Student: The target is a bacterial HicB-like antitoxin domain-containing protein: MHYRAVIKRTDDWWIGWLVDLPGVNAQERTREELLESLREGARDMLETEVPFEPGFEMEKVEVPEPEWVFK

The starting design is a 94-residue minibinder: SEKEKIKKQLKKNKKHHENQKRAAEMALEKAEKFDDEISKEIKEMAEELLKAWSEVFENFPGDEEEAKKAFINLYILYRIYEPYLMSYIFFYPN

A model of the two together, with the target as the first chain:
């Protein structure tokens, strides 16, 4: 899976977030550490159990990779 | 138990949770400089997220059902508030 990150440098920090996956952001000293932190945050959010109530249904939906993944 | 599973997740993912707290603090700090309606809404979101964070990491309930509610609520707020906080940090003009 691919998620788009918006990142920037501010003073001594690289900060960023995943615009395609709500709830994932990070601050790190280097760009590479930031990208790694975003990967870890994405894994944590995707692996965390979704709230579920009796009467709710949950299904997996598969979506083809958008073209920007291949550019 | 469910509470023990939550404690393991919190420990495993501690850095992720600290990043969420820091993002809320950054948004709050920026929003405190302004008194327009957008900034007021951001302050409220950040404060609510920080309160939910504290309930999990500083005042974790002893009761198993209350602990589960606190954990679920925190992740709900991560999903719904975090994009607004980060959009504000990145794009809101000074």

How does it sit?

Tutor: The complexes here are computed models, and the outcomes are predictions rather than measurements. The binder's helix 1 makes largely polar contacts with target Q27, E28 and the stretch around D44. Its helix 3 runs from target P51, past M45, to a sheet surface around W17.

Student: Should the binder variant I72S+E82T be considered a gain in binding?

Tutor: Yes, a gain is predicted, and it becomes the template, the best design so far. S72 nearly leaves target P51. T82 still rests against target G23 and N25 without glutamate's hydrogen bonds, while binder Q20 now bonds to N25. Removing a charge from the interface may help, but either substitution could be responsible.

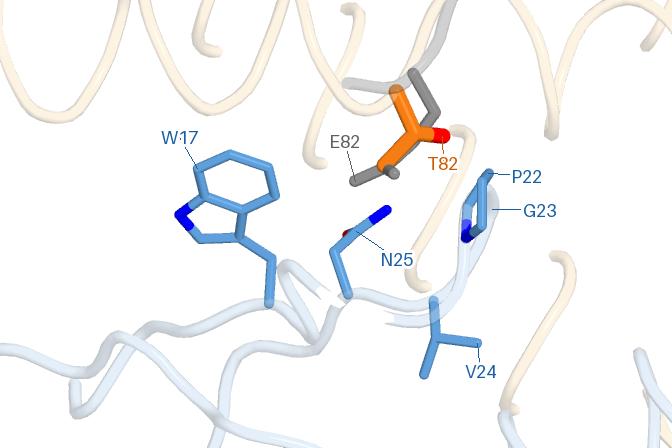
E82T near target G23 and N25, with the old side chain gray, the new one orange and target residues blue. These views use one predicted model apiece and draw its polar contacts as dashes; the description keeps to bonds found in a majority of the models.

Student: Does N19H bind more tightly than the template?

Tutor: Yes, more tightly in the model, and it is carried forward. Asparagine touches target A26 and makes a backbone hydrogen bond to Q27. Histidine keeps both and adds packing and hydrogen bonds with Q27 and E28. Its polar ring seems well suited to this strand.

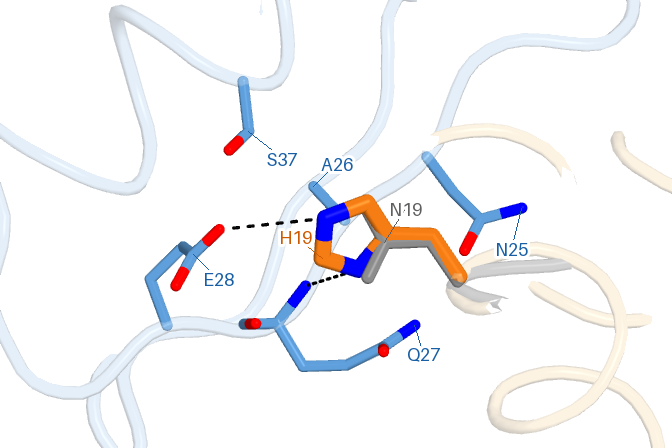
N19H beside target A26, Q27 and E28.

Student: What is the expected outcome of S72V+M86T?

Tutor: Likely greatly impaired. V72 restores packing against target P51, and T86 meets target W17 and N25 as methionine does. Short, polar threonine may cover the tryptophan less well, but the contacts alone don't explain the drop.

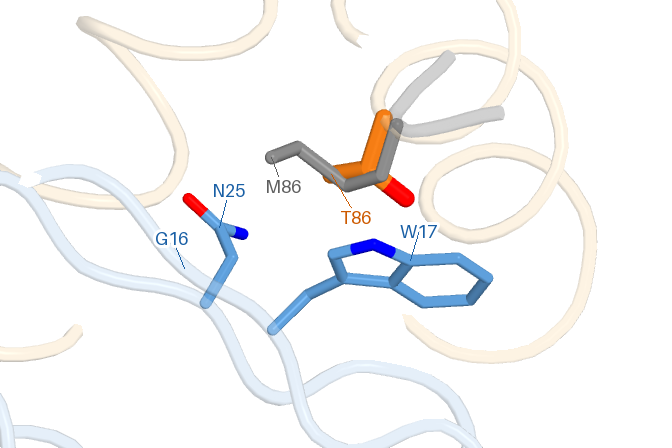
M86T beside target W17 and N25.

Student: Does I89L+F90Y count as a gain?

Tutor: No, a large loss is predicted. Binder position 89 stays peripheral. F90 nestles among target V6, I7, K8, I15, G16 and W17; tyrosine keeps most of that and hydrogen-bonds to the target backbone. Burying its hydroxyl may cost more than those bonds repay, though I89L could contribute.

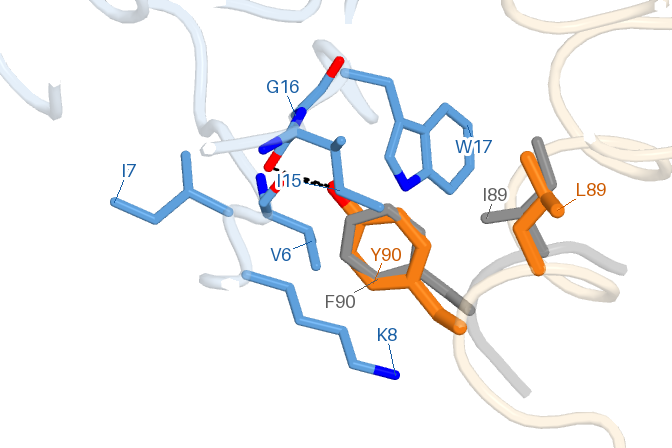
F90Y and I89L near target V6, K8, I15 and W17.

Student: Does H19N+R22K tighten binding?

Tutor: No, predicted binding is weaker. K22 lies against target Q27 as arginine does, but N19 gives up histidine's contacts with target Q27 and E28, which looks the likelier cause.

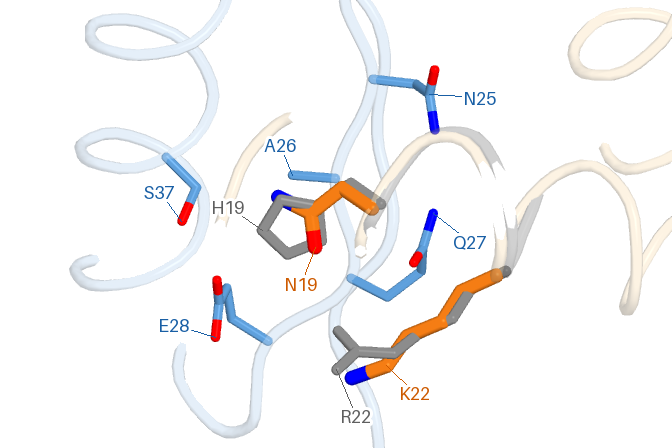
H19N and R22K beside target A26, Q27 and E28.

Student: What should I expect from S72F+F90L?

Tutor: Likely impaired binding. F72 rests on target P51, which serine only grazes. L90 gains a backbone hydrogen bond to target K8 but keeps packing only with K8 and I15. Leucine may be too small for this patch, although its effect isn't isolated.

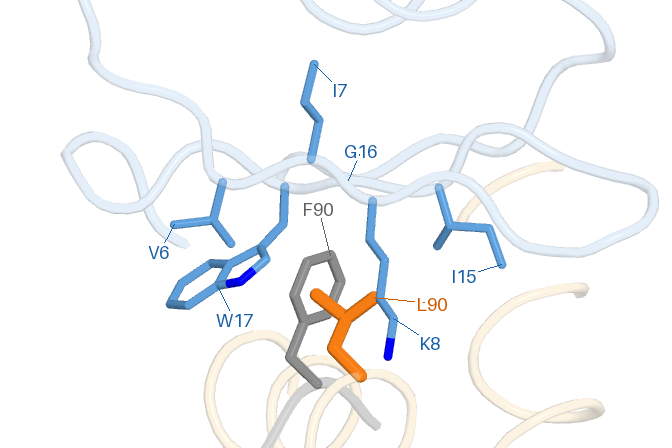
F90L near target V6, K8, I15 and W17.

Student: Is T82H a gain-of-binding variant?

Tutor: No, it is predicted to lose binding. Threonine touches target G23, whereas histidine also reaches V24 and hydrogen-bonds to N25. The added contacts don't explain a loss; perhaps the polar ring is costly to bury here.

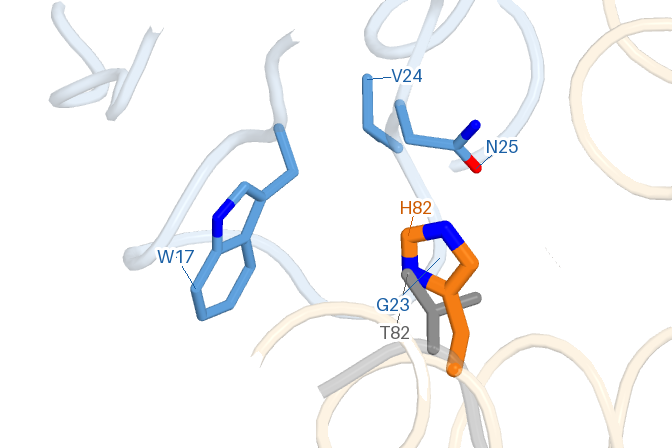
T82H beside target G23, V24 and N25.

Student: Does H16N+A23G hold the target more tightly than the template?

Tutor: Yes, according to the prediction, and it becomes the new template. H16 lies against target G41, D44 and M45, while N16 instead hydrogen-bonds to D44 and the E40 backbone. Binder position 23 only brushes target N25 and Q27 either way. The small amide may suit the target helix, but the glycine could also matter.

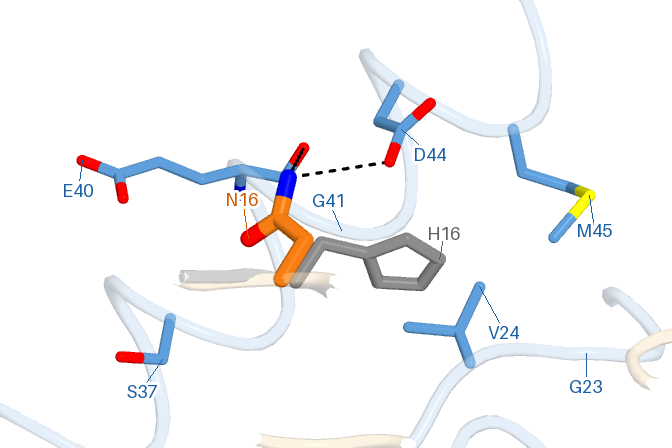
H16N near target E40, G41, D44 and M45.

Student: How is Y75F+I76V expected to fare?

Tutor: Likely comparable to the template, which stays. F75 keeps tyrosine's packing against target M45 and T48 but loses the hydrogen bond to D44, and V76 no longer reaches target P51. Neither lost contact appears essential.

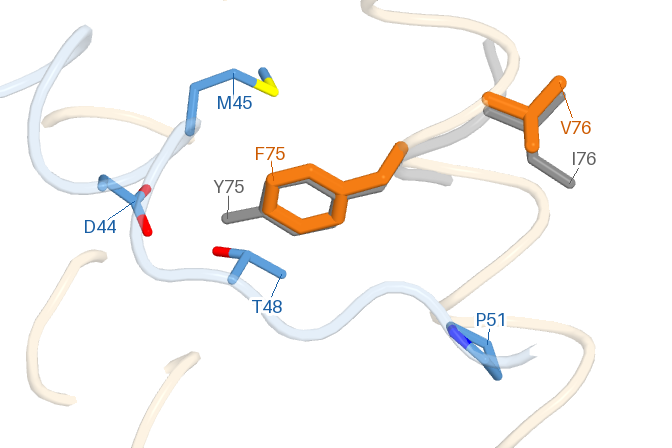
Y75F and I76V near target D44, M45, T48 and P51.

Student: Would H19N alone be a gain?

Tutor: No, the model predicts a loss. Asparagine retains target A26 and bonds through its own backbone, but the ring's contacts with target Q27, E28 and S37 disappear. This suggests that the histidine side chain itself is valuable.

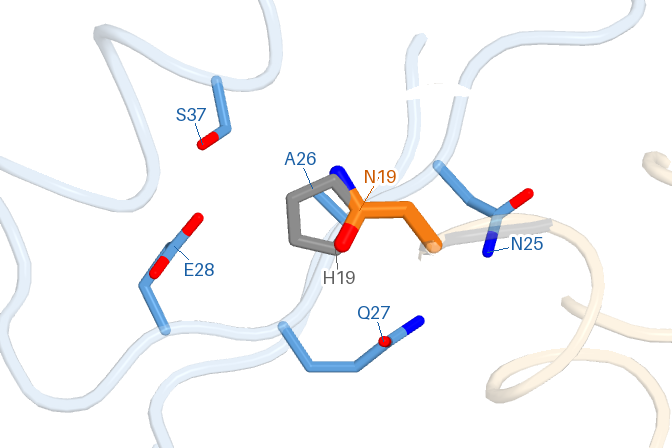
H19N beside target A26, Q27, E28 and S37.

Student: Does H19N+R22M bind more tightly?

Tutor: No, less tightly in the model. M22 keeps arginine's contact with target Q27 and adds W13, but N19 again forfeits the ring's interactions. The extra packing apparently cannot replace them.

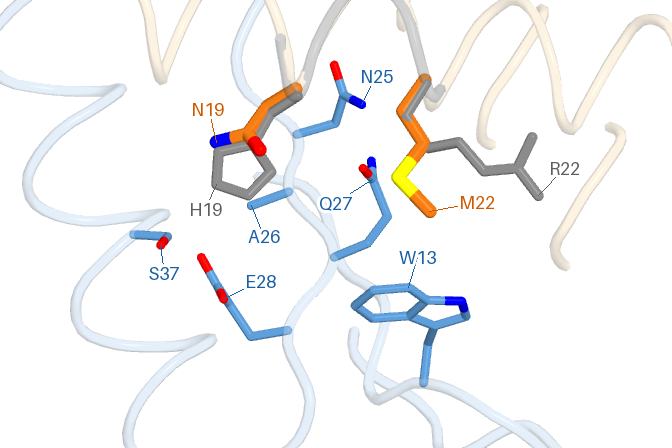
H19N and R22M near target W13, Q27 and E28.

Student: What is the prediction for Q9K+T82I?

Tutor: Likely improved, and both substitutions enter the template. K9 gives up glutamine's hydrogen bonds to target D44 and T48 and finds no lasting partner. I82 touches target N25 as well as G23, where threonine meets only G23. A nonpolar side chain may fit there, but the credit can't be divided.

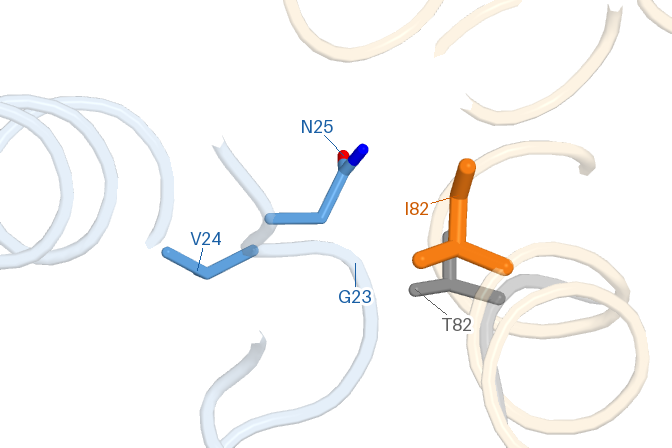
T82I beside target G23, V24 and N25.

Student: Should F71D+R79G be considered a gain?

Tutor: No, computed binding falls sharply. D71 loses phenylalanine's contact with target T48, and G79 loses arginine's with target M45. Lost packing, a new negative charge near an acidic stretch and a helix-weakening glycine could all contribute.

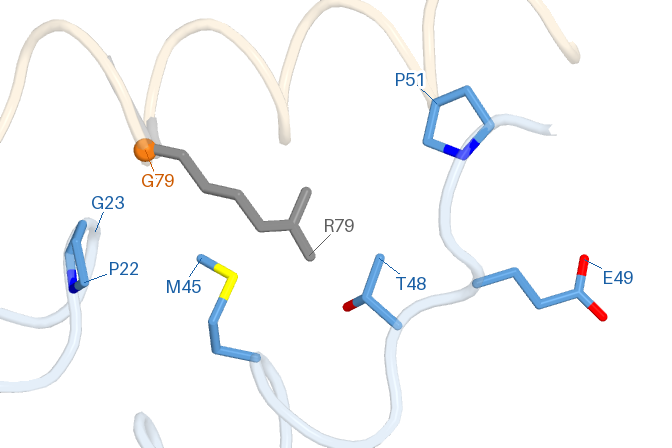
R79G near target P22, G23 and M45.

Student: Is N16Q any tighter than the template?

Tutor: No, it is predicted to bind about as tightly, so N16 stays. Glutamine still touches target G41, and its hydrogen bond moves from the backbone of target E40 to that of N25. One bond seems to stand in for the other.

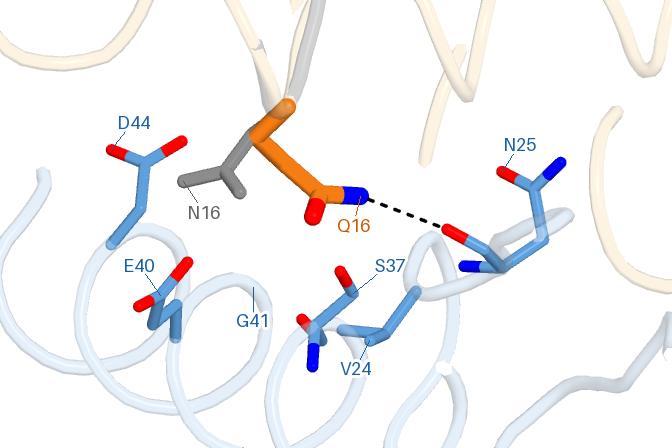
N16Q near target N25, E40 and G41.

Student: What outcome is expected for N16H+M86F?

Tutor: Likely impaired. H16 trades the bond to target E40 for packing against D44 and M45. F86 adds target G16 to methionine's contacts, while binder I82 loses target N25. The rigid phenyl ring may disturb its neighbors, but both substitutions are suspects.

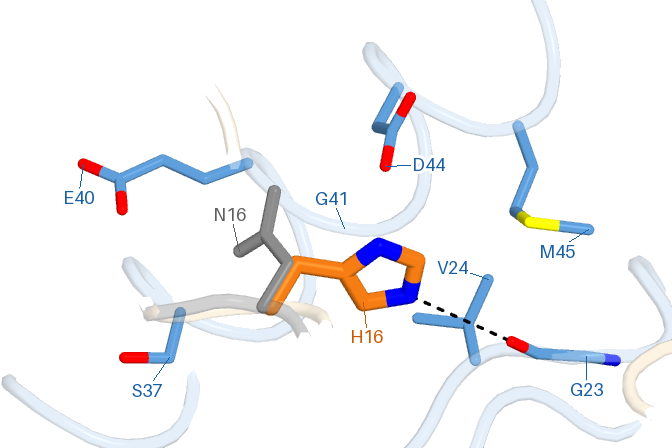
N16H near target E40, G41, D44 and M45.

Student: Does N16H+I82T gain binding?

Tutor: No, the predicted effect is neutral, and the template is unchanged. H16 loses the bond to target E40 but bonds to D44 and the target's G23 backbone, while T82 loses target N25. These changes may offset each other. So neither N16 nor I82 looks indispensable, and M86F becomes the likelier cause of the previous loss.

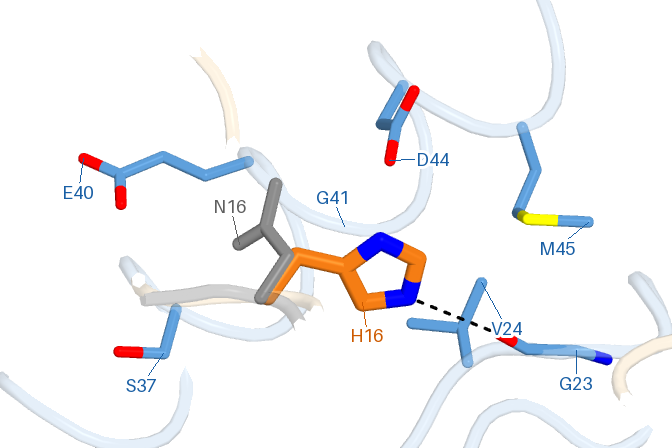
N16H near target G23, E40 and D44.

Student: Which design is best overall?

Tutor: The one carrying Q9K+H16N+N19H+A23G+I72S+E82I relative to the start. It is predicted to bind far better than the starting design, with a confidently modeled interface: SEKEKIKKKLKKNKKNHEHQKRGAEMALEKAEKFDDEISKEIKEMAEELLKAWSEVFENFPGDEEEAKKAFSNLYILYRIYIPYLMSYIFFYPN

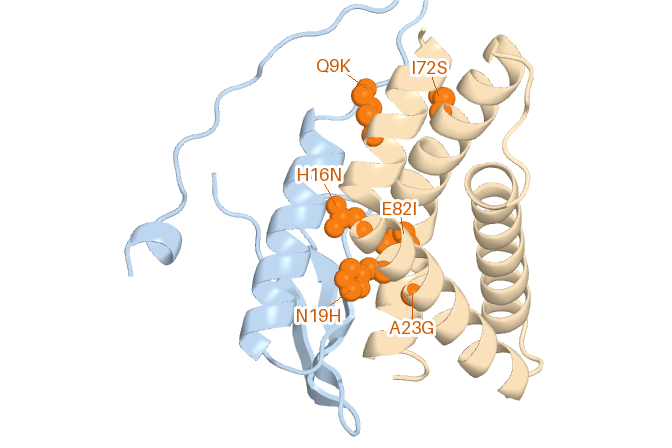
The final complex, with the target pale blue, the binder pale orange and side chains that differ from the start as orange spheres.

Student: What does this target want from a binder?

Tutor: On helix 1, the predictions most clearly favor histidine at binder position 19, packing and hydrogen-bonding along target A26, Q27 and E28. Every return to asparagine does worse. Binder position 16 is more tolerant: asparagine and glutamine perform alike, and histidine can serve in some settings.

On helix 3, they favor largely nonpolar coverage: F90 on the sheet around target I15 and W17, M86 over target W17 and N25, and isoleucine or threonine at 82 against target G23. They also favor keeping F71 and R79 against target T48 and M45, with either tyrosine or phenylalanine at 75. Most of these preferences are inferred from paired substitutions, so they are less certain.

The predictions argue against histidine at 82 and, more tentatively, against tyrosine or leucine at 90, threonine or phenylalanine at 86, and stripping the packing from 71 and 79. Extra hydrogen bonds alone do not ensure better predicted binding on this surface.